Mutational analysis of a minibinder against a DUF5615 domain-containing protein

The binder covers a strand near the C-terminus of its target, a DUF5615 domain-containing protein, where isoleucines alternate with arginines, together with the flanking loops and part of a helix. The first strand of the 66-residue minibinder pairs with this target strand through backbone hydrogen bonds. All structures and binding effects described here are computed, not measured.

Target sequence: MIRFLIDEDMPRSTAPLLIQHGFPASDVRDIGLRSASDESIYAYAQKHGLTILTRDRGFGDIIRFPLSAHHGILVIRFPNETPTKTLNKFIVQQIVRLSETEIRGNVIIIDSKTIRIRRKEEK

Starting binder sequence: MPFYKEVAWPVTVDGRTHFRVEHYELEGPRATLRKAAVLSEATFARYVRESKASDDPLAVLRRLAA

Structure prediction before any mutation:
Amino acid sequence: MIRFLIDEDMPRSTAPLLIQHGFPASDVRDIGLRSASDESIYAYAQKHGLTILTRDRGFGDIIRFPLSAHHGILVIRFPNETPTKTLNKFIVQQIVRLSETEIRGNVIIIDSKTIRIRRKEEK
Amino acid sequence: MPFYKEVAWPVTVDGRTHFRVEHYELEGPRATLRKAAVLSEATFARYVRESKASDDPLAVLRRLAA
């Protein structure tokens, strides 16, 4: 089961909407991680088995956050002016297309036209 | 207006890091593989940059994999 940790550069409405659609989710602002470093957010996600959902491209850095070592990192690449309702609806639509095995340990970059999955070599 | 799923991962070719890229076209619940390629590290970096700017990332992959 995928459980999300929502970074603070996402709308506050994202976590409740994911919960409404059956995806456990916590916003970093609600669990004492407001203004926390990327590394602190990552450490929390590792400790609690959480998948990170963020707009911060830095979370896609596989040197900082090695593939296979984590529970998934989803990086959302939409223009800042994108309406919140549009962004949230699209995110839910794409998450339901992803399996747990496509998420776990991988970096997933989502924009309006593609889902890009980066995974570790299998052999 | 097609929607795509791309999966990419490192592979070793003659002791050097390359990237295998698989590109699927999404048609409702089905994903159809349209192109697979193994790109050098430099070509993969170019592919990532150009496909983000393109309305047709499959065409970018086909061109760079040629």

Each variant is built from and compared with the working design, the best so far, which is initially the starting binder. Mutated residues always belong to the binder.

The first variant changes lysine 5 to glutamate. The lysine forms a salt bridge with target Glu102 and rests against Ile117. The mutation is predicted to weaken binding greatly. No reliable pose emerges, plausibly because attraction to Glu102 becomes repulsion.

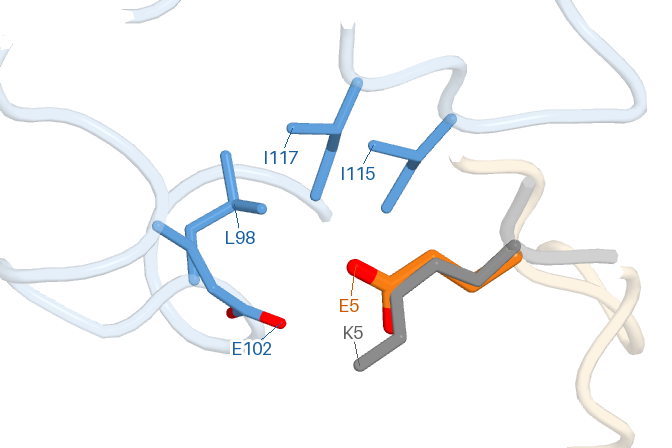
Lysine 5 (old, gray) to glutamate (new, orange), overlaid on the earlier pose beside target Glu102 and Ile117 (blue). Dashes in these pictures mark polar contacts in a single prediction; a bond that most other predictions lack is treated as absent in the text.

Tyrosine 4 to glutamate is paired with serine 51 to tryptophan. The tyrosine makes backbone hydrogen bonds with target Lys113 and Ile115 and touches Thr114; the serine hydrogen-bonds to Arg116. In silico, affinity declines relative to the working design. The binder's placement is uncertain, and neither mutation can be singled out.

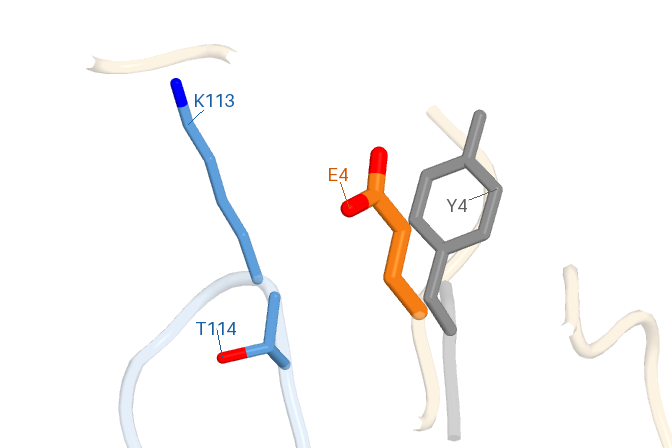
Tyrosine 4 to glutamate, near target Lys113 and Thr114.

Lysine 5 to tryptophan accompanies glutamate 6 to arginine. While the lysine faces target Glu102, the glutamate forms salt bridges with Arg116 and Arg118, and its backbone pairs with Ile115 and Ile117. In the presence of both mutations, modelled binding appears sharply diminished. No dependable complex results, perhaps because both positions lose their charge pairing.

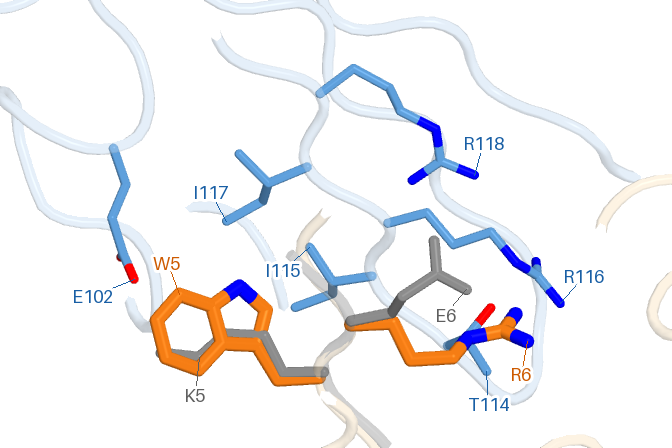
Lysine 5 to tryptophan and glutamate 6 to arginine on the earlier pose, with target Glu102, Arg116 and Arg118.

Glutamate 6 to asparagine is combined with lysine 52 to arginine. This helix lysine lies near the like charges of target Arg57 and Arg77. With these mutations, the binder is expected to bind far less avidly. Its pose is unresolved, but neutralizing the glutamate while leaving position 52 positive probably suits this basic surface poorly.

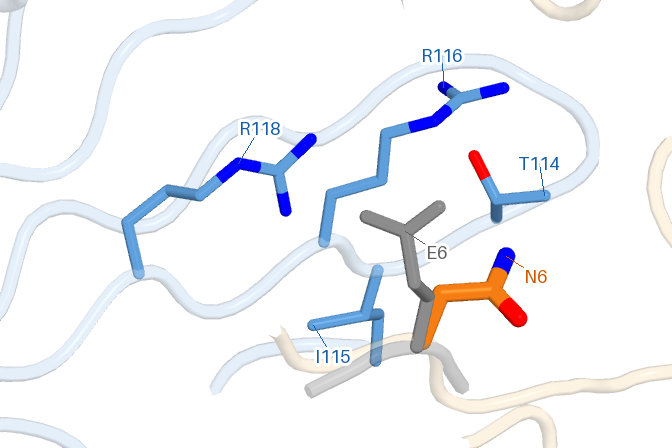
Glutamate 6 to asparagine on the earlier pose, with target Arg116 and Arg118.

Glutamate 6 to tyrosine comes with valine 11 to asparagine; the valine only grazes target Glu121. When introduced together, they severely impair predicted binding. No convincing pose is found, and an aromatic ring presumably cannot replace the glutamate's salt bridges.

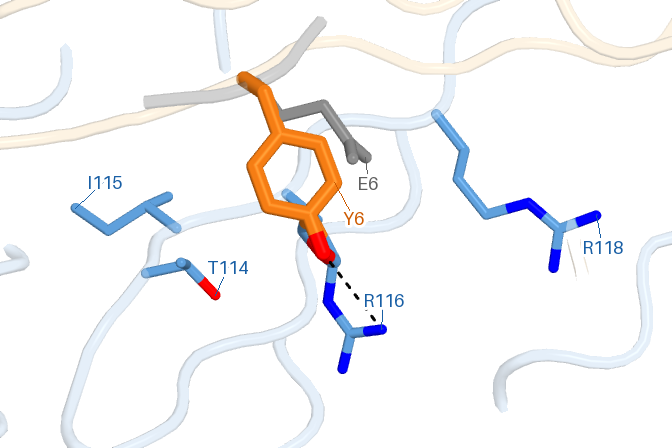
Glutamate 6 to tyrosine, near target Arg116 and Arg118.

Lysine 5 to tyrosine is tested with alanine 8 to leucine. The alanine pairs with the backbone of target Ile117 and Arg119 and lies against Arg118. The prediction is that these mutations weaken binding. Without a trustworthy pose, lost charge and added bulk both remain possible causes.

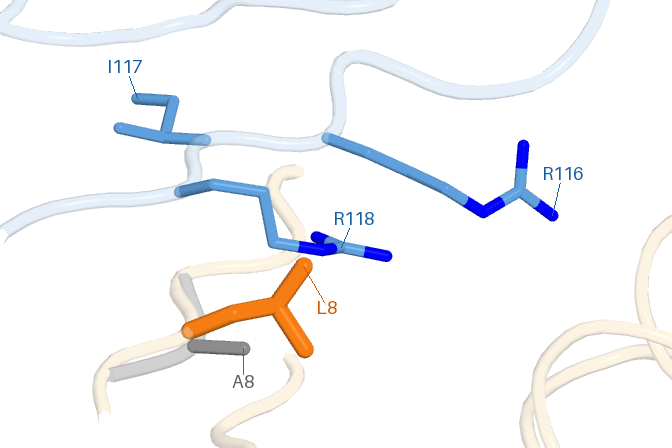
Alanine 8 to leucine on the earlier pose, with target Arg116, Ile117 and Arg118.

Glutamate 6 to arginine alone replaces the partner of target Arg116 and Arg118. Computed affinity falls far below that of the working design. The geometry is uncertain, but charge reversal beside these arginines is the likely cause.

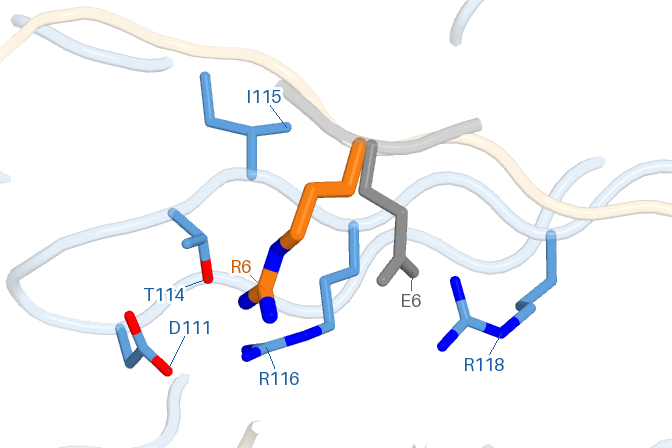
Glutamate 6 to arginine on the earlier pose, with target Arg116 and Arg118.

Glutamate 6 to valine and valine 11 to histidine alter the same arginine partner and the marginal contact with target Glu121. In their presence, predicted binding appears diminished. The binder cannot be placed reliably; valine favors strands, but offers the arginines no charge.

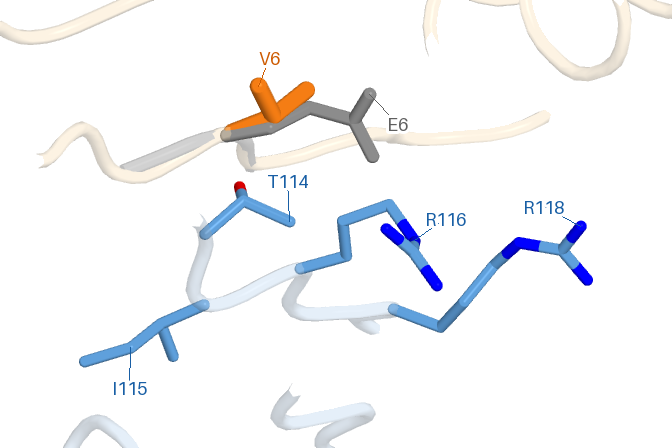
Glutamate 6 to valine, near target Thr114, Arg116 and Arg118.

Phenylalanine 3 to glutamate is coupled with lysine 5 to phenylalanine. The original phenylalanine, in a loop, nestles against target Phe90, Gln94 and Ser112 through Ile115. This variant is expected to bind much less avidly. It has no well-defined pose, and may suffer from losing both the aromatic packing and the bridge to target Glu102.

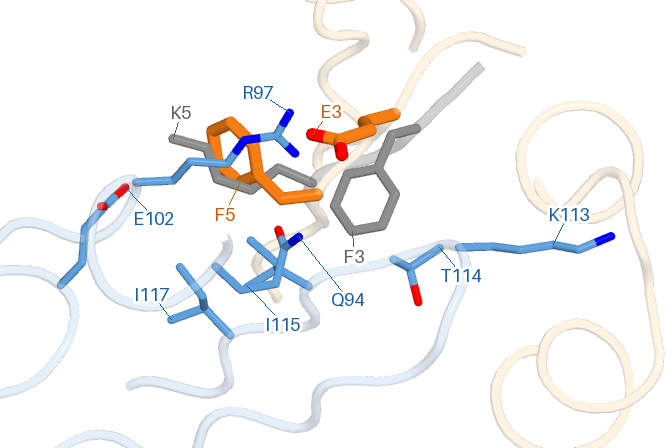
Phenylalanine 3 to glutamate and lysine 5 to phenylalanine on the earlier pose, with target Gln94, Glu102 and Ile115.

Tryptophan 9 to tyrosine changes a strand residue lying against target Arg119 and Glu121. When introduced, it improves predicted binding, and the variant becomes the working design. Tyrosine keeps both contacts and adds target Glu122, suggesting that the smaller ring fits this charged loop better.

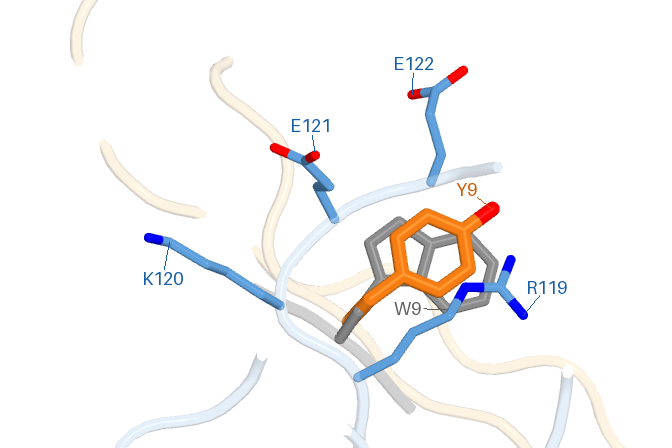
Tryptophan 9 to tyrosine, near target Arg119, Glu121 and Glu122.

Methionine 1 to glutamate, proline 2 to alanine and phenylalanine 44 to tryptophan are made together. The first two residues lack stable target contacts, and the phenylalanine brushes target Arg118. The combination is predicted to weaken binding. Tryptophan packs against Arg118, but binder Tyr9 and Pro10 lose target Glu122 and Lys120, respectively, and binder Lys52 approaches target Arg57. These shifts may outweigh the added packing.

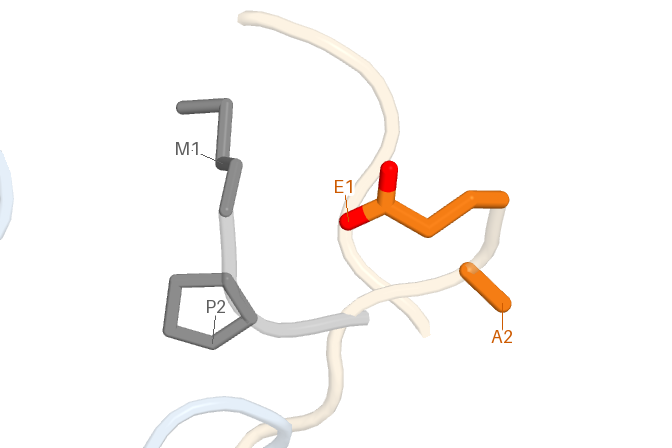
Methionine 1 to glutamate and proline 2 to alanine, with the old binder overlaid on the new pose and no target residue nearby.

Phenylalanine 3 to valine joins glutamate 6 to lysine and alanine 8 to asparagine. The phenylalanine now only skims target Lys113, while the other two pair with the target strand and contact Arg118. In silico, affinity drops steeply. No credible pose remains, consistent with the earlier charge reversal at position 6.

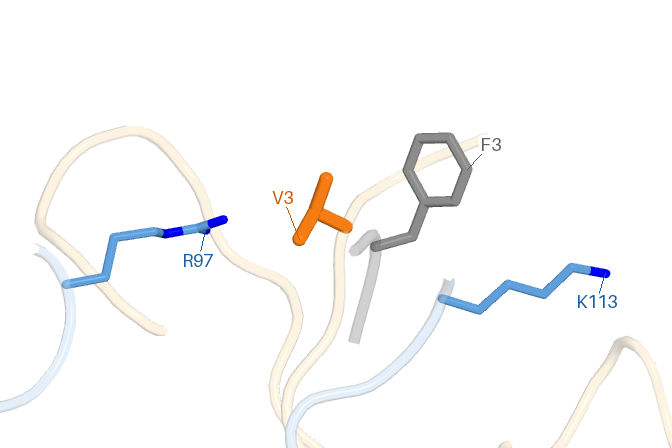
Phenylalanine 3 to valine on the earlier pose, with target Arg97 and Lys113.

Phenylalanine 3 to methionine and valine 48 to glutamate replace residues that scarcely reach target Lys113 and Arg118, respectively. In their presence, modelled binding appears enhanced, and both are kept. The methionine backbone hydrogen-bonds to Lys113, and the glutamate forms a salt bridge from the binder helix to Arg118. Either could explain the gain.

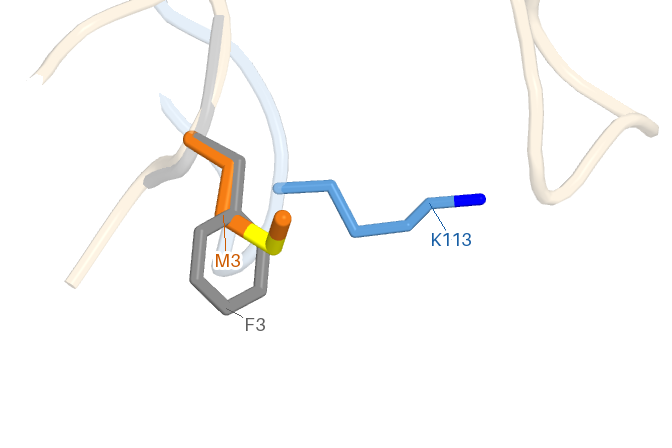
Phenylalanine 3 to methionine, near target Lys113.

Methionine 3 to arginine, histidine 23 to leucine and lysine 52 to aspartate follow. The methionine bonds to the target Lys113 backbone, the histidine has no steady partner, and the lysine lightly touches target Arg116. With these mutations, the binder is expected to bind more avidly, and all are carried forward. Arginine preserves the backbone bond. Aspartate forms salt bridges with target Arg77 and Arg116 and a backbone hydrogen bond to Lys113, although it nears the acidic Asp111. Binder Gly28 gains a hydrogen bond to target Arg97, while contacts with target Lys120 and Glu122 lapse. Better charge matching at position 52 plausibly contributes, but is not isolated.

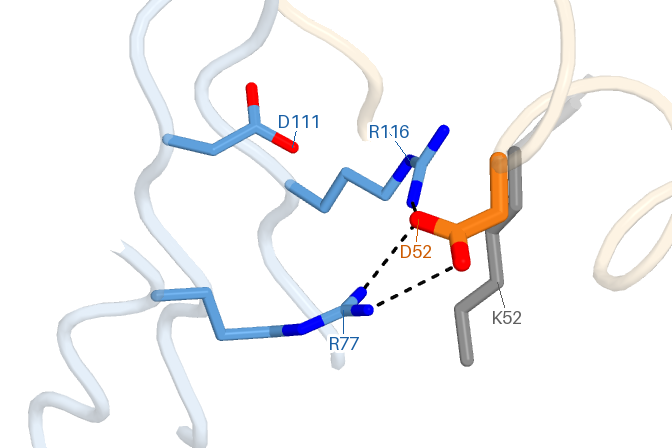
Lysine 52 to aspartate, near target Arg77, Asp111 and Arg116.

Glutamate 6 to lysine, valine 7 to alanine and tyrosine 9 to valine alter strand residues that together contact target Arg116 through Arg119 and Glu121. Introduced jointly, they strongly impair predicted binding. The pose is indeterminate; repulsion at position 6 may be compounded by reduced packing.

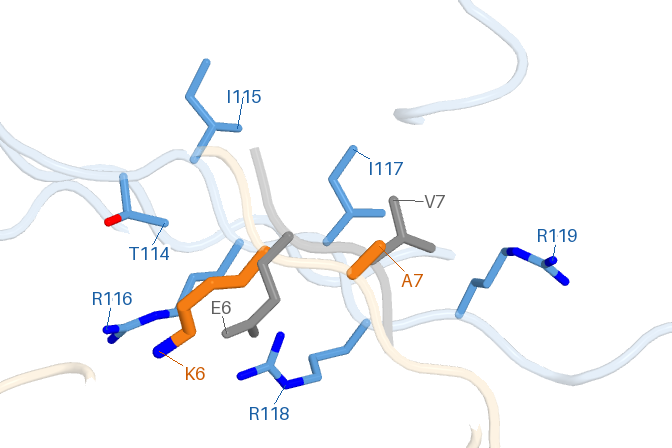
Glutamate 6 to lysine and valine 7 to alanine on the earlier pose, with target Arg116 through Arg119.

Valine 7 to tyrosine enlarges a side chain seated against target Ile117 and Arg119. The mutation is predicted to weaken binding. Tyrosine retains those contacts and hydrogen-bonds to target Glu102, and packing grows elsewhere, although binder Gly28 loses target Arg97. The contacts do not readily explain the decline.

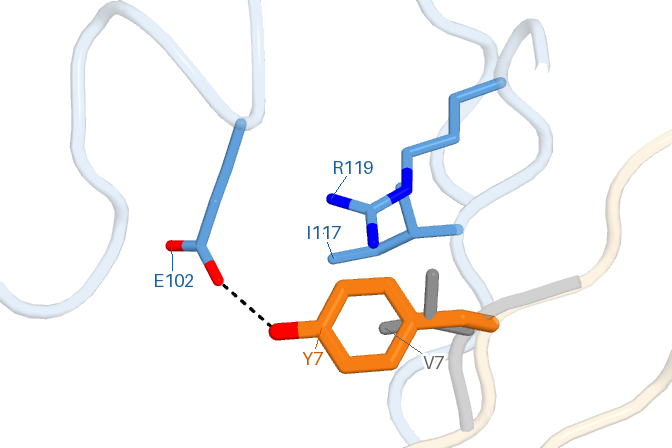
Valine 7 to tyrosine, near target Glu102, Ile117 and Arg119.

Lysine 5 to asparagine, alanine 8 to aspartate and aspartate 52 to tyrosine are combined. The lysine bridges to target Glu102, the alanine touches Arg118, and the aspartate bridges to Arg77 and Arg116. Computed affinity improves, making this the working design. Asparagine makes little contact, but binder Asp8 gains a salt bridge to Arg118 as binder Glu6 loses its own. Tyrosine lies against target Arg77 and Asp111, keeping the Lys113 hydrogen bond. Binder Val7 leaves target Ile117, while binder Pro10 and Phe19 reach target Ile62, the proline also meeting Leu67. The new bridge and packing may together outweigh the losses.

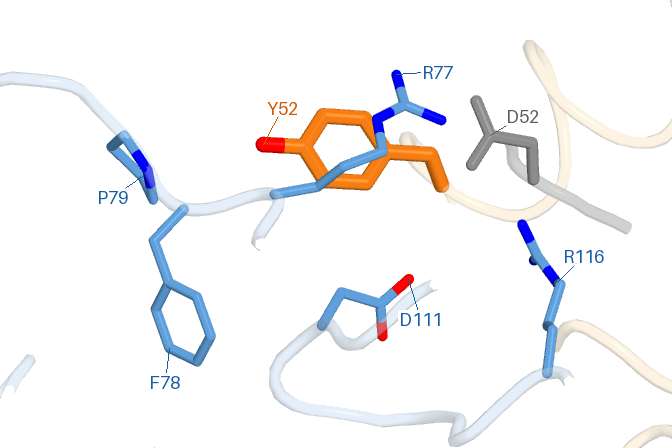
Aspartate 52 to tyrosine, near target Arg77, Asp111 and Arg116.

Glutamate 6 to valine, now alone, removes a salt bridge with target Arg116. In its presence, predicted binding appears diminished. The backbone pairing survives, valine contacts target Thr114 and Arg116, and binder Asp8 and Glu48 both bridge to Arg116. These substitutes apparently fall short of the original glutamate.

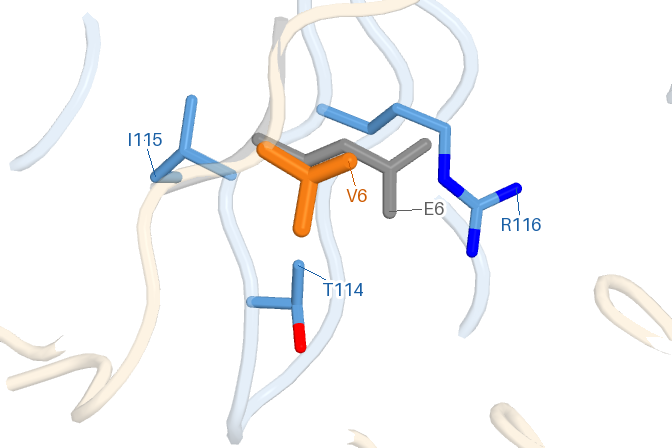
Glutamate 6 to valine, near target Thr114, Ile115 and Arg116.

The best design carries Arg3, Asn5, Asp8, Tyr9, Leu23, Glu48 and Tyr52. It has a confidently modelled interface and is predicted to bind far better than the starting binder.

Final binder sequence: MPRYNEVDYPVTVDGRTHFRVELYELEGPRATLRKAAVLSEATFARYERESYASDDPLAVLRRLAA

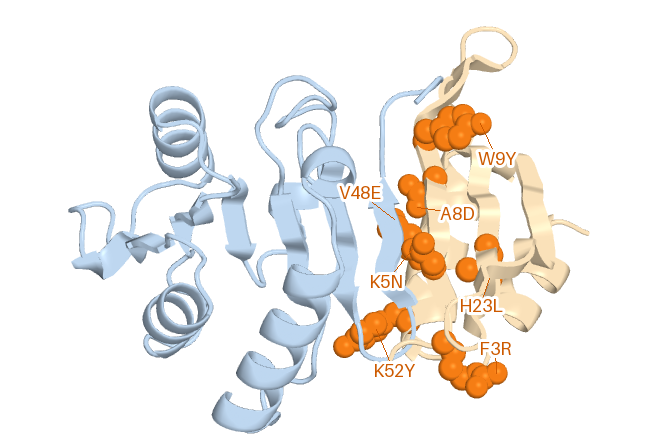
The final complex, with the target pale blue, the binder pale orange and side chains differing from the start as orange spheres.

The predictions favor a binder whose backbone at positions 4, 6 and 8 pairs with the target strand, and whose acidic side chains meet its arginines: Glu6 for target Arg116, and Asp8 and Glu48 for target Arg118. Around this core, they prefer tyrosine to tryptophan at position 9 and valine to tyrosine at position 7. Binder Pro2, Pro10 and Phe19 supply nonpolar packing. Aspartate and tyrosine at position 52 each appear in improved variants, although, like the acids at 8 and 48, only alongside other mutations. Position 5 can give up lysine for asparagine in combination, but glutamate there is disfavored. Above all, the predictions argue against replacing binder Glu6, especially with a positive side chain.